# Fitting a minibinder to a DUF1289 protein

The surface this binder covers has two parts. One is a helical stretch where leucine and isoleucine lie among polar and charged side chains. The other, near the C-terminus, offers phenylalanines and a cysteine flanked by arginines. Both belong to a DUF1289 domain-containing protein from a BD1-7 clade bacterium.

Target sequence: MELKTVKTPCVGICSTGIGDEVCRGCKRFSHEVIHWNGYDYEQKALIESRLVGLLTQIIRNKFEIVDEGLMRWQIDQQPIEVPMHRDLYCQAYTLIKAGASQISDPAEFGFRVLPASIHKDLKTLCFDIDTEYYALSVAHYQRCFVDFGSRSA

The 70-residue starting minibinder: NMMMELLMRLAVVLIDPKDPVLDRALDKMIKKYGAPTKEAYSIRQRMKNAKSEDEIEDLFDELVALLESQ

In silico complex, binder last:
């Protein structure tokens, strides 16, 4: 019998301190970070699905993987730990973020920067992705748990 | 509790309106309590075709009100 689990999304920088609605590192809602170890598999999977879905949508508006084989090969070759359980776009983002100052030609890594973002260097692009991910996560927290959650009590 | 379980699924559906997580939750609730199946699924179908997050939220509120009236 194989037990099912969801890897904790923490990426080493969690800032759910006083006042933060969303962790700046993993983008989980504050109450999710606090209660994570009490969630069952299905609850953790719902949270993971939200995190991956939103991030993937943001990433796909900024860059495109044009050679999956080359991207996967580059991920395997680099001394960089990526979230292998997530969508390839999320894995690619981790690699690109880690190598942002060193990657001169996206084609060598199997991706291209989309036209709307072509004027940005990769470091700026990755910062913009993280900023948008945080801002949208805060907005969804407000919609789901500030505006509607008053009924749950 | 039911509201928290539904809110966790709303958070997913706001990102992907067609995600089946909410459909599966409705299936379980209807099997257990015999709620108005046709109306609940009709609201859910309207959520899948919604044009904005505001519309999804309004339909979610309508869905919750329906389920609580049972």
């Amino acid at each position: 019998m194989e037990l099912k689990t969801v890897k904790t999304p923490c990426v080493g920088i969690c800032s759910t301190g006083i006042g933060d609605e969303v962790c700046r590192g993993c983008k989980r809602f504050s109450h999710e970070v606090i209660h994570w170890n009490g969630y069952d598999y299905e609850q953790k999977a719902l949270i993971e699905s939200r995190l991956v879905g939103l991030l993937t949508q943001i990433i796909r508006n900024k860059f495109e993987i044009v050679d999956e084989g080359l991207m996967r090969w580059q991920i395997d070759q680099q001394p960089i730990e990526v979230p292998m359980h997530r969508d390839l776009y999320c894995q690619a983002y981790t690699l690109i973020k880690a190598g942002a100052s060193q990657i001169s030609d996206p084609a060598e890594f199997g991706f291209r920067v989309l036209p709307a973002s072509i004027h940005k260097d990769l470091k700026t692009l990755c910062f913009d992705i993280d900023t948008e991910y945080y801002a949208l996560s805060v907005a969804h927290y407000q919609r789901c748990f500030v505006d509607f959650g008053s009924r749950s009590a | 509790n039911m509201m928290m379980e539904l809110l966790m699924r709303l958070a997913v559906v706001l990102i992907d309106p067609k995600d089946p997580v909410l459909d599966r939750a409705l299936d379980k609730m209807i099997k257990k309590y015999g709620a108005p199946t046709k109306e609940a699924y009709s609201i859910r179908q309207r959520m899948k075709n919604a044009k904005s997050e505001d519309e999804i939220e309004d339909l979610f509120d309508e869905l919750v009100a329906l389920l609580e009236s049972q």

The binder meets this surface mainly with helices 1 and 4. Every structure here is computed, and every binding outcome is inferred from those models rather than measured. Each design is made from the best one so far, called the parent, and compared with it.

## 1. What does A11Y/E53D/D54Y do?

Binder A11, in helix 1, rests against target R50. In helix 4, E53 and D54 form salt bridges with target R143, and E53 also hydrogen-bonds to target H140.

Predicted affinity decreases sharply, and the binder cannot be placed reliably. Tyrosine may be too large for position 11, though disturbing the acidic pair could matter as much.

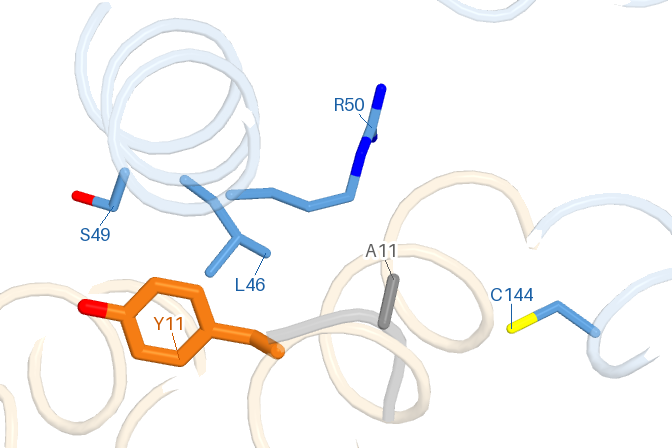
A11Y near target L46, S49, R50 and C144, with the old side chain gray, the new one orange and target residues blue. These views use one predicted model apiece and draw its polar contacts as dashes; only those that persist from model to model count as bonds in the text.

## 2. How does I15P/E57F fare?

At the end of binder helix 1, I15 touches target R50, G53, L54 and H140, while its backbone hydrogen-bonds to Q57. Binder E57 pairs with target R143 and lies against F148.

The design ranks far worse, with no dependable binding geometry. Proline lacks isoleucine's reach and can distort a helix, but its effect cannot be separated from that of E57F.

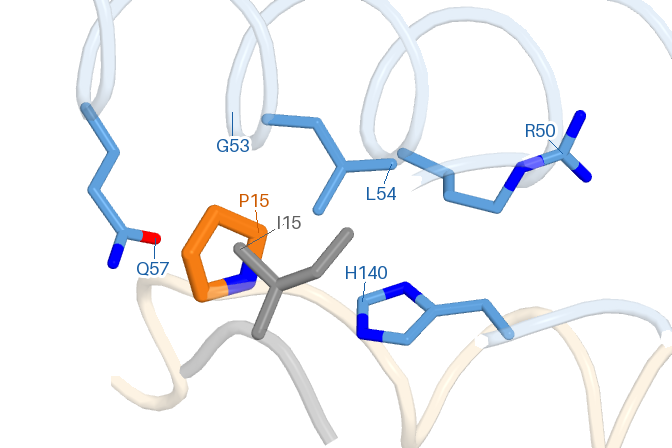
I15P beside target R50, G53, L54, Q57 and H140.

## 3. What comes of M8E/L22M?

Binder M8 nestles against target Q43, L46 and I47. L22, in helix 2, has no consistent contact with the target.

The pair is predicted to be very harmful, leaving the complex uncertain. A likely cause is the cost of pressing a charged glutamate against nonpolar side chains.

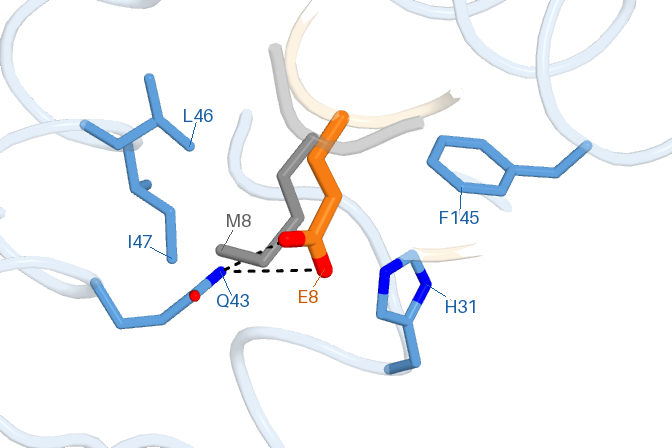
M8E with target Q43, L46 and I47.

## 4. Does M8Y/V12E change the fit?

Binder M8 and V12 sit one helical turn apart and share target L46, with M8 also reaching Q43 and I47.

Predicted binding is greatly reduced, and no convincing arrangement emerges. A rigid ring may fit poorly where methionine could flex, and glutamate is probably a poor partner for the target's leucine.

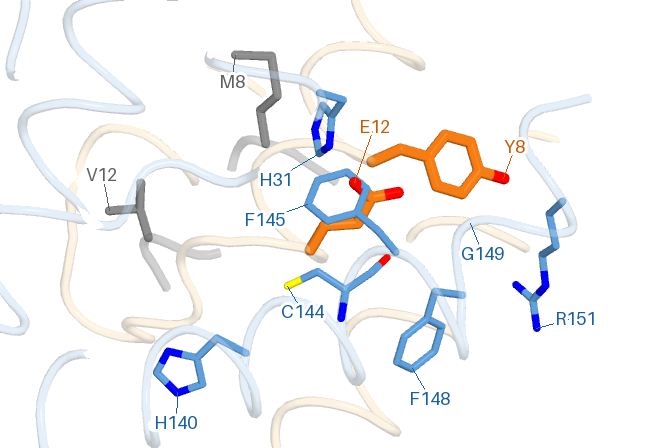
M8Y/V12E overlaid on the parent's pose, with target H140, C144, F145 and F148.

## 5. What happens with A11R/V12L/I15V?

All three mutations fall in helix 1, where A11 meets target R50, V12 meets L46, and I15 lies against the patch around G53 and L54.

This combination ranks well below the parent, and its contacts cannot be trusted. The new arginine may crowd and repel target R50, although the two conservative swaps could also spoil the fit.

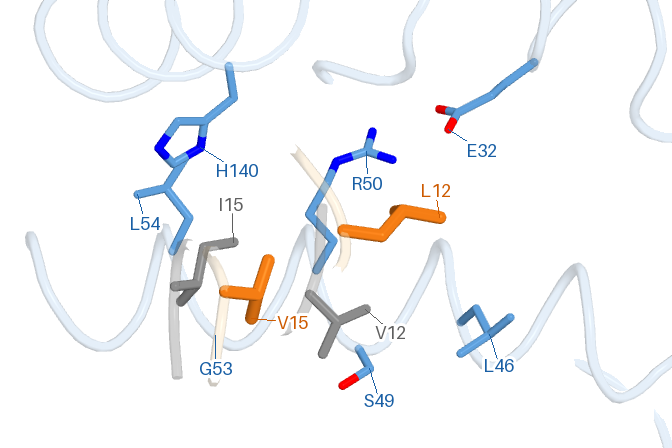
I15V and V12L on the parent's pose, with target L46, R50, G53 and L54.

## 6. Where does M3I/M8A/L14F land?

Along binder helix 1, M3 only grazes target F148 and S152, M8 covers Q43, L46 and I47, and L14 leans on R143.

There is a large decrease in predicted affinity, with no settled placement. Alanine plausibly leaves bare the patch that methionine covered, but no mutation here is tested alone.

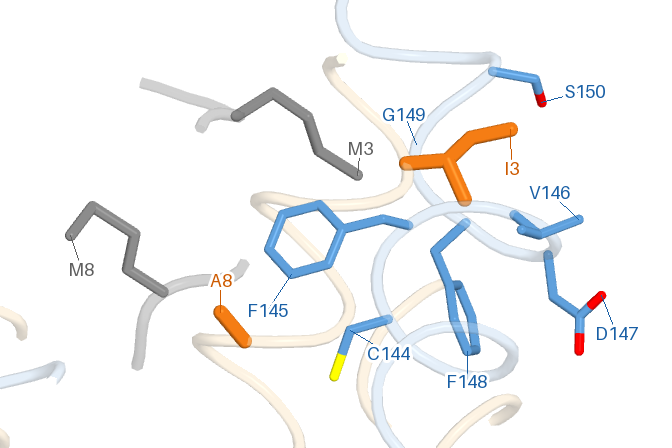
M8A and M3I on the parent's pose, with target C144, F145 and F148.

## 7. What is the effect of E5R/L7A/L10D?

Binder E5 hydrogen-bonds to target Q43. Further along helix 1, L7 contacts target F145 and F148, and L10 contacts C144 and F148.

These mutations are predicted to be strongly harmful, and the binding mode becomes unclear. Shortening one leucine and making the other acidic probably strips nonpolar cover from the target's phenylalanines. The charge reversal may add to the cost.

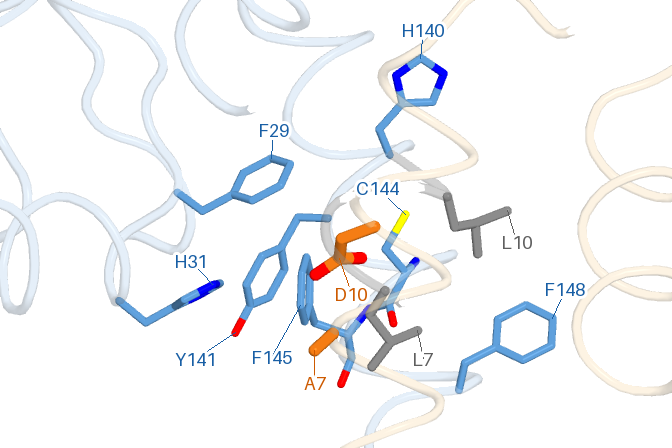
L10D and L7A on the parent's pose, with target C144, F145 and F148.

## 8. How does N1M/V12Y/E57I compare?

Binder N1 sits at the chain's tip with no lasting target contact. V12 touches target L46, and E57 engages target R143 and F148.

It ranks much worse and yields no reliable complex. Tyrosine may overfill valine's space, though E57I also removes a charge partner for target R143.

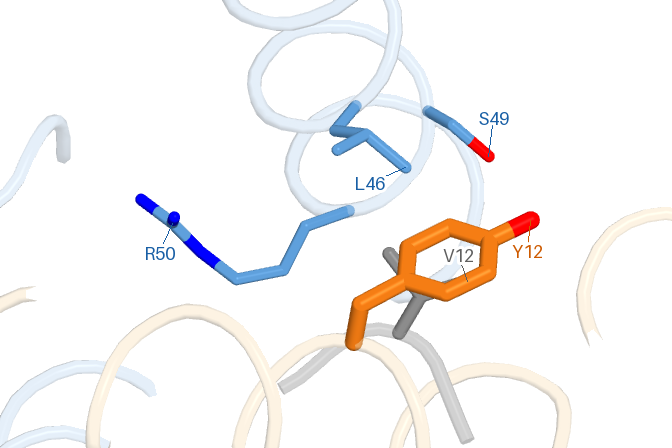
V12Y on the parent's pose, with target L46, S49 and R50.

## 9. What follows from E5P/L7I/E57K?

In the parent, E5 bonds to target Q43, L7 lies against target F145 and F148, and E57 forms a salt bridge with target R143.

Predicted binding is heavily reduced, and the binder's position is unresolved. Proline may disturb helix 1, while lysine at 57 would bring positive charge close to the target's arginines.

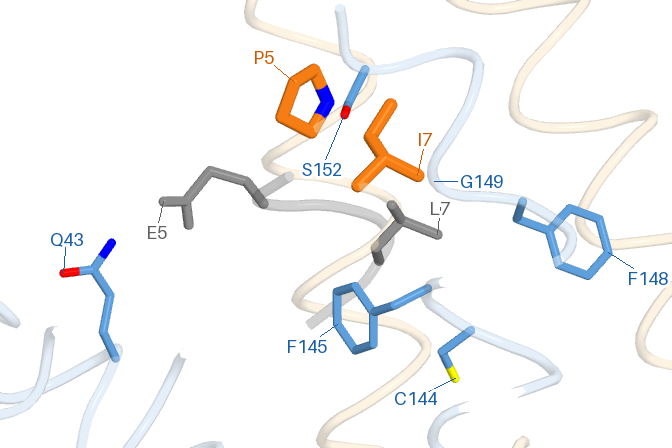
L7I and E5P on the parent's pose, with target Q43, F145 and F148.

## 10. What about A11W/E57W?

Tryptophan replaces both binder A11, which faces target R50, and binder E57, which faces R143 and F148.

Predicted affinity decreases steeply, with no trustworthy structure of the pair. Tyrosine, arginine and tryptophan at position 11 have now all appeared in much poorer designs. That suggests limited room, although each came with other mutations.

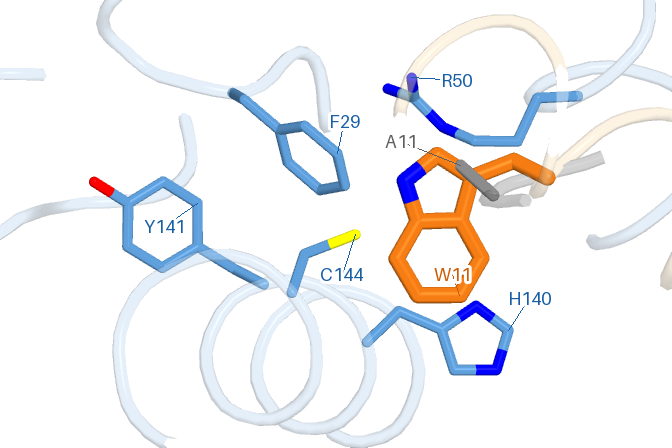
A11W among target F29, R50, H140, Y141 and C144.

## 11. What does L7K/A25Y do?

Binder L7 rests on target F145 and F148, while A25, in helix 2, makes no regular target contact.

Predicted binding is improved, and this design becomes the parent. K7 still lies against both phenylalanines, Y25 has no stable target contact, and binder L14 gains a contact with target H140. Lysine's long hydrocarbon stem can stand in for leucine, and its charged tip may interact favorably with aromatic rings. Y25 might instead help the binder's own fold, so the credit stays with the pair.

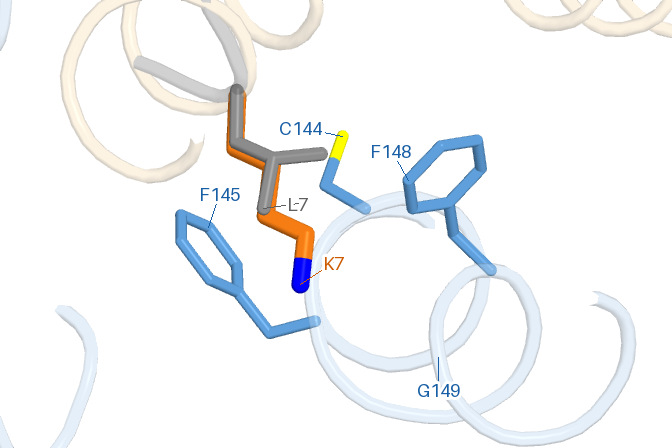
L7K beside target C144, F145, F148 and G149.

## 12. How does I15P/D16N fare?

Binder I15 contacts target R50, G53, L54 and H140 and makes its backbone hydrogen bond to Q57. D16, in the following loop, has no persistent partner on the target.

The result ranks far worse than the parent. P15 keeps target L54 and H140 but loses R50, G53 and the bond to Q57, while N16 adds no lasting contact. Those losses point to proline as the likelier cause.

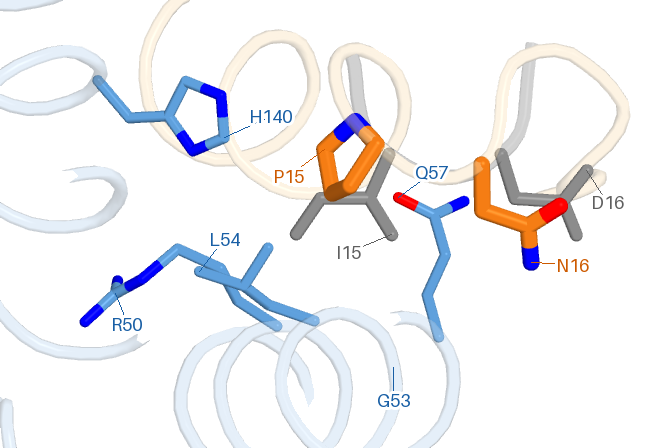
I15P/D16N with target R50, G53, L54, Q57 and H140.

## 13. What comes of D16N/E57F/F60M?

Binder D16 remains without a regular target contact. In helix 4 of the current parent, E57 forms salt bridges with target R143 and R151, and F60 touches target F148.

Predicted affinity increases, and all three mutations are carried forward. F57 lies against target R143, C144 and F148, M60 keeps the contact with F148, and N16 stays unengaged. Binder L10 picks up target F148 again, and binder L14 trades R143 for C144.

Burying an aromatic ring here may be worth more than the salt bridges, and a flexible methionine could help accommodate it, though neither effect is isolated. Since E57F and D16N are both tolerated here, I15P looks more responsible for designs 2 and 12.

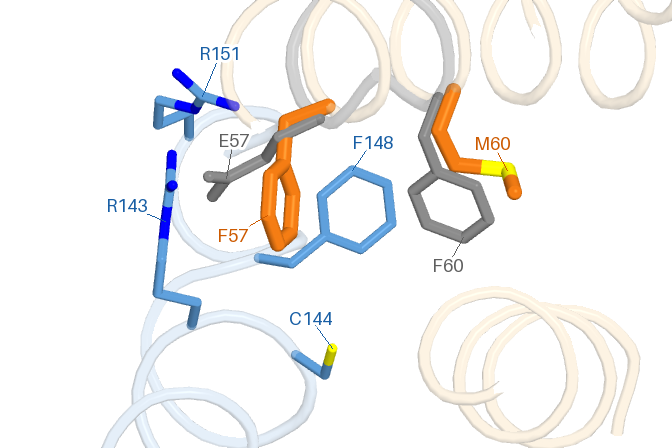
E57F and F60M with target R143, C144, F148 and R151.

## 14. Does V12L/V21D change the fit?

Binder V12, in helix 1, and V21, in helix 2, both press on target L46.

The mutations are predicted to be very harmful. L12 keeps target L46 and adds S49, and binder I15 gains H140, but D21 only brushes L46. Binder M8 also loses L46, and binder R9 loses a salt bridge with target E42. The added bulk, the new charge or both seem to loosen the cluster around that leucine.

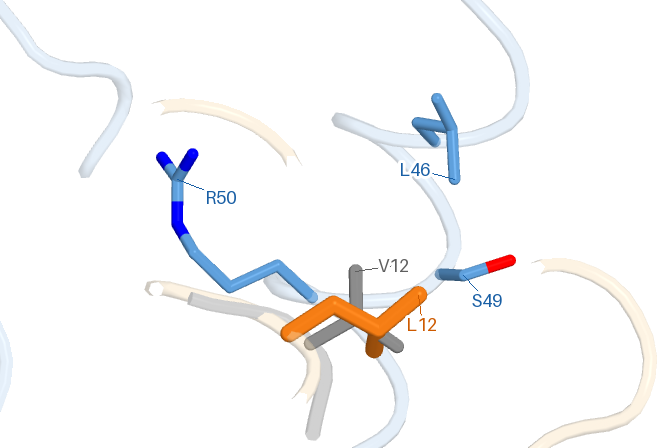
V12L next to target L46, S49 and R50.

## 15. Where does M8E/I15P land?

Binder M8 covers target Q43, L46 and I47, while I15 touches R50, G53 and L54 and bonds to Q57.

It ranks far below the parent, with no credible docked arrangement. Both mutations have appeared in poor designs before, and together they probably undermine separate footholds along helix 1.

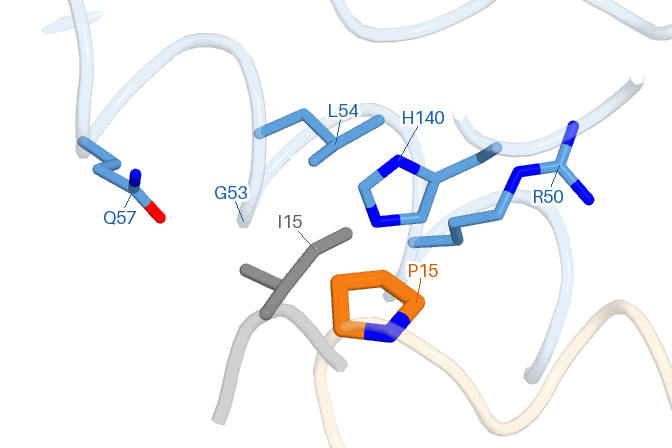
I15P with target R50, G53, L54, Q57 and H140.

## 16. What happens with M8E/V13F/D61E?

Binder M8 sits on the patch around target L46, and V13 has no sustained target contact. D61, in helix 4, touches target F148 and pairs with R151.

Predicted binding is sharply reduced, and the interface is too uncertain to read. M8E is the recurring suspect, though the other two mutations cannot be cleared.

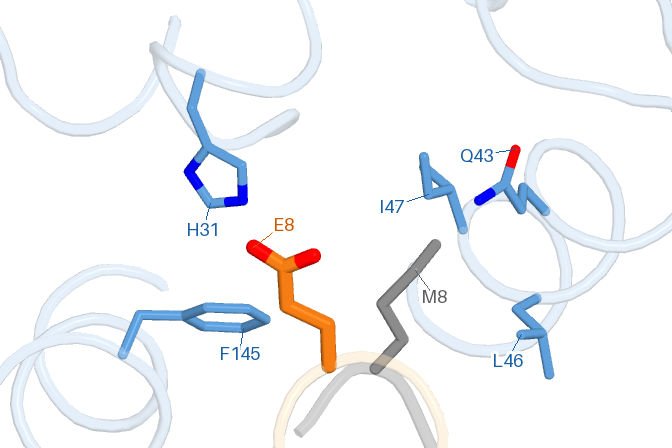
M8E on the parent's pose, with target Q43, L46 and I47.

## What this target asks of a binder

The best overall is design 13, which carries L7K/D16N/A25Y/E57F/F60M and ranks far better than the start.

Its sequence: NMMMELKMRLAVVLINPKDPVLDRYLDKMIKKYGAPTKEAYSIRQRMKNAKSEDEIFDLMDELVALLESQ

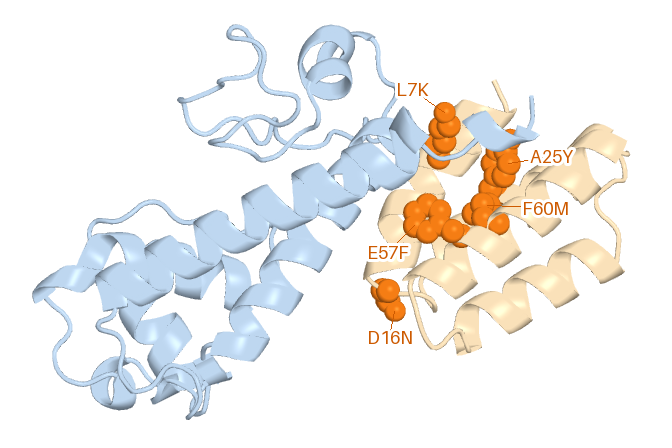
The whole final complex, with the target pale blue, the binder pale orange and side chains that differ from the start as orange spheres.

The predictions favor closely fitted nonpolar side chains along the target helix that carries L46 and R50. That means methionine at binder position 8, valines at 12 and 21, a small alanine at 11, and isoleucine at 15 with its backbone bond to target Q57.

Over target C144, F145 and F148, they favor a broad hydrocarbon cover from binder M4, L10, L14, F57 and M60, with lysine accepted at 7. Polar contacts border these patches: binder E5 with target Q43, R9 and K28 with target E42, E53 and D54 with target R143, and D61 with target R151.

The predictions argue against acidic residues at 8, 10, 12 or 21, extra bulk at 11 or 12, alanine or tyrosine at 8, and proline at 15. Because every design changes several residues at once, these are inferences, best supported where the pattern recurs, at positions 8, 11, 12 and 15.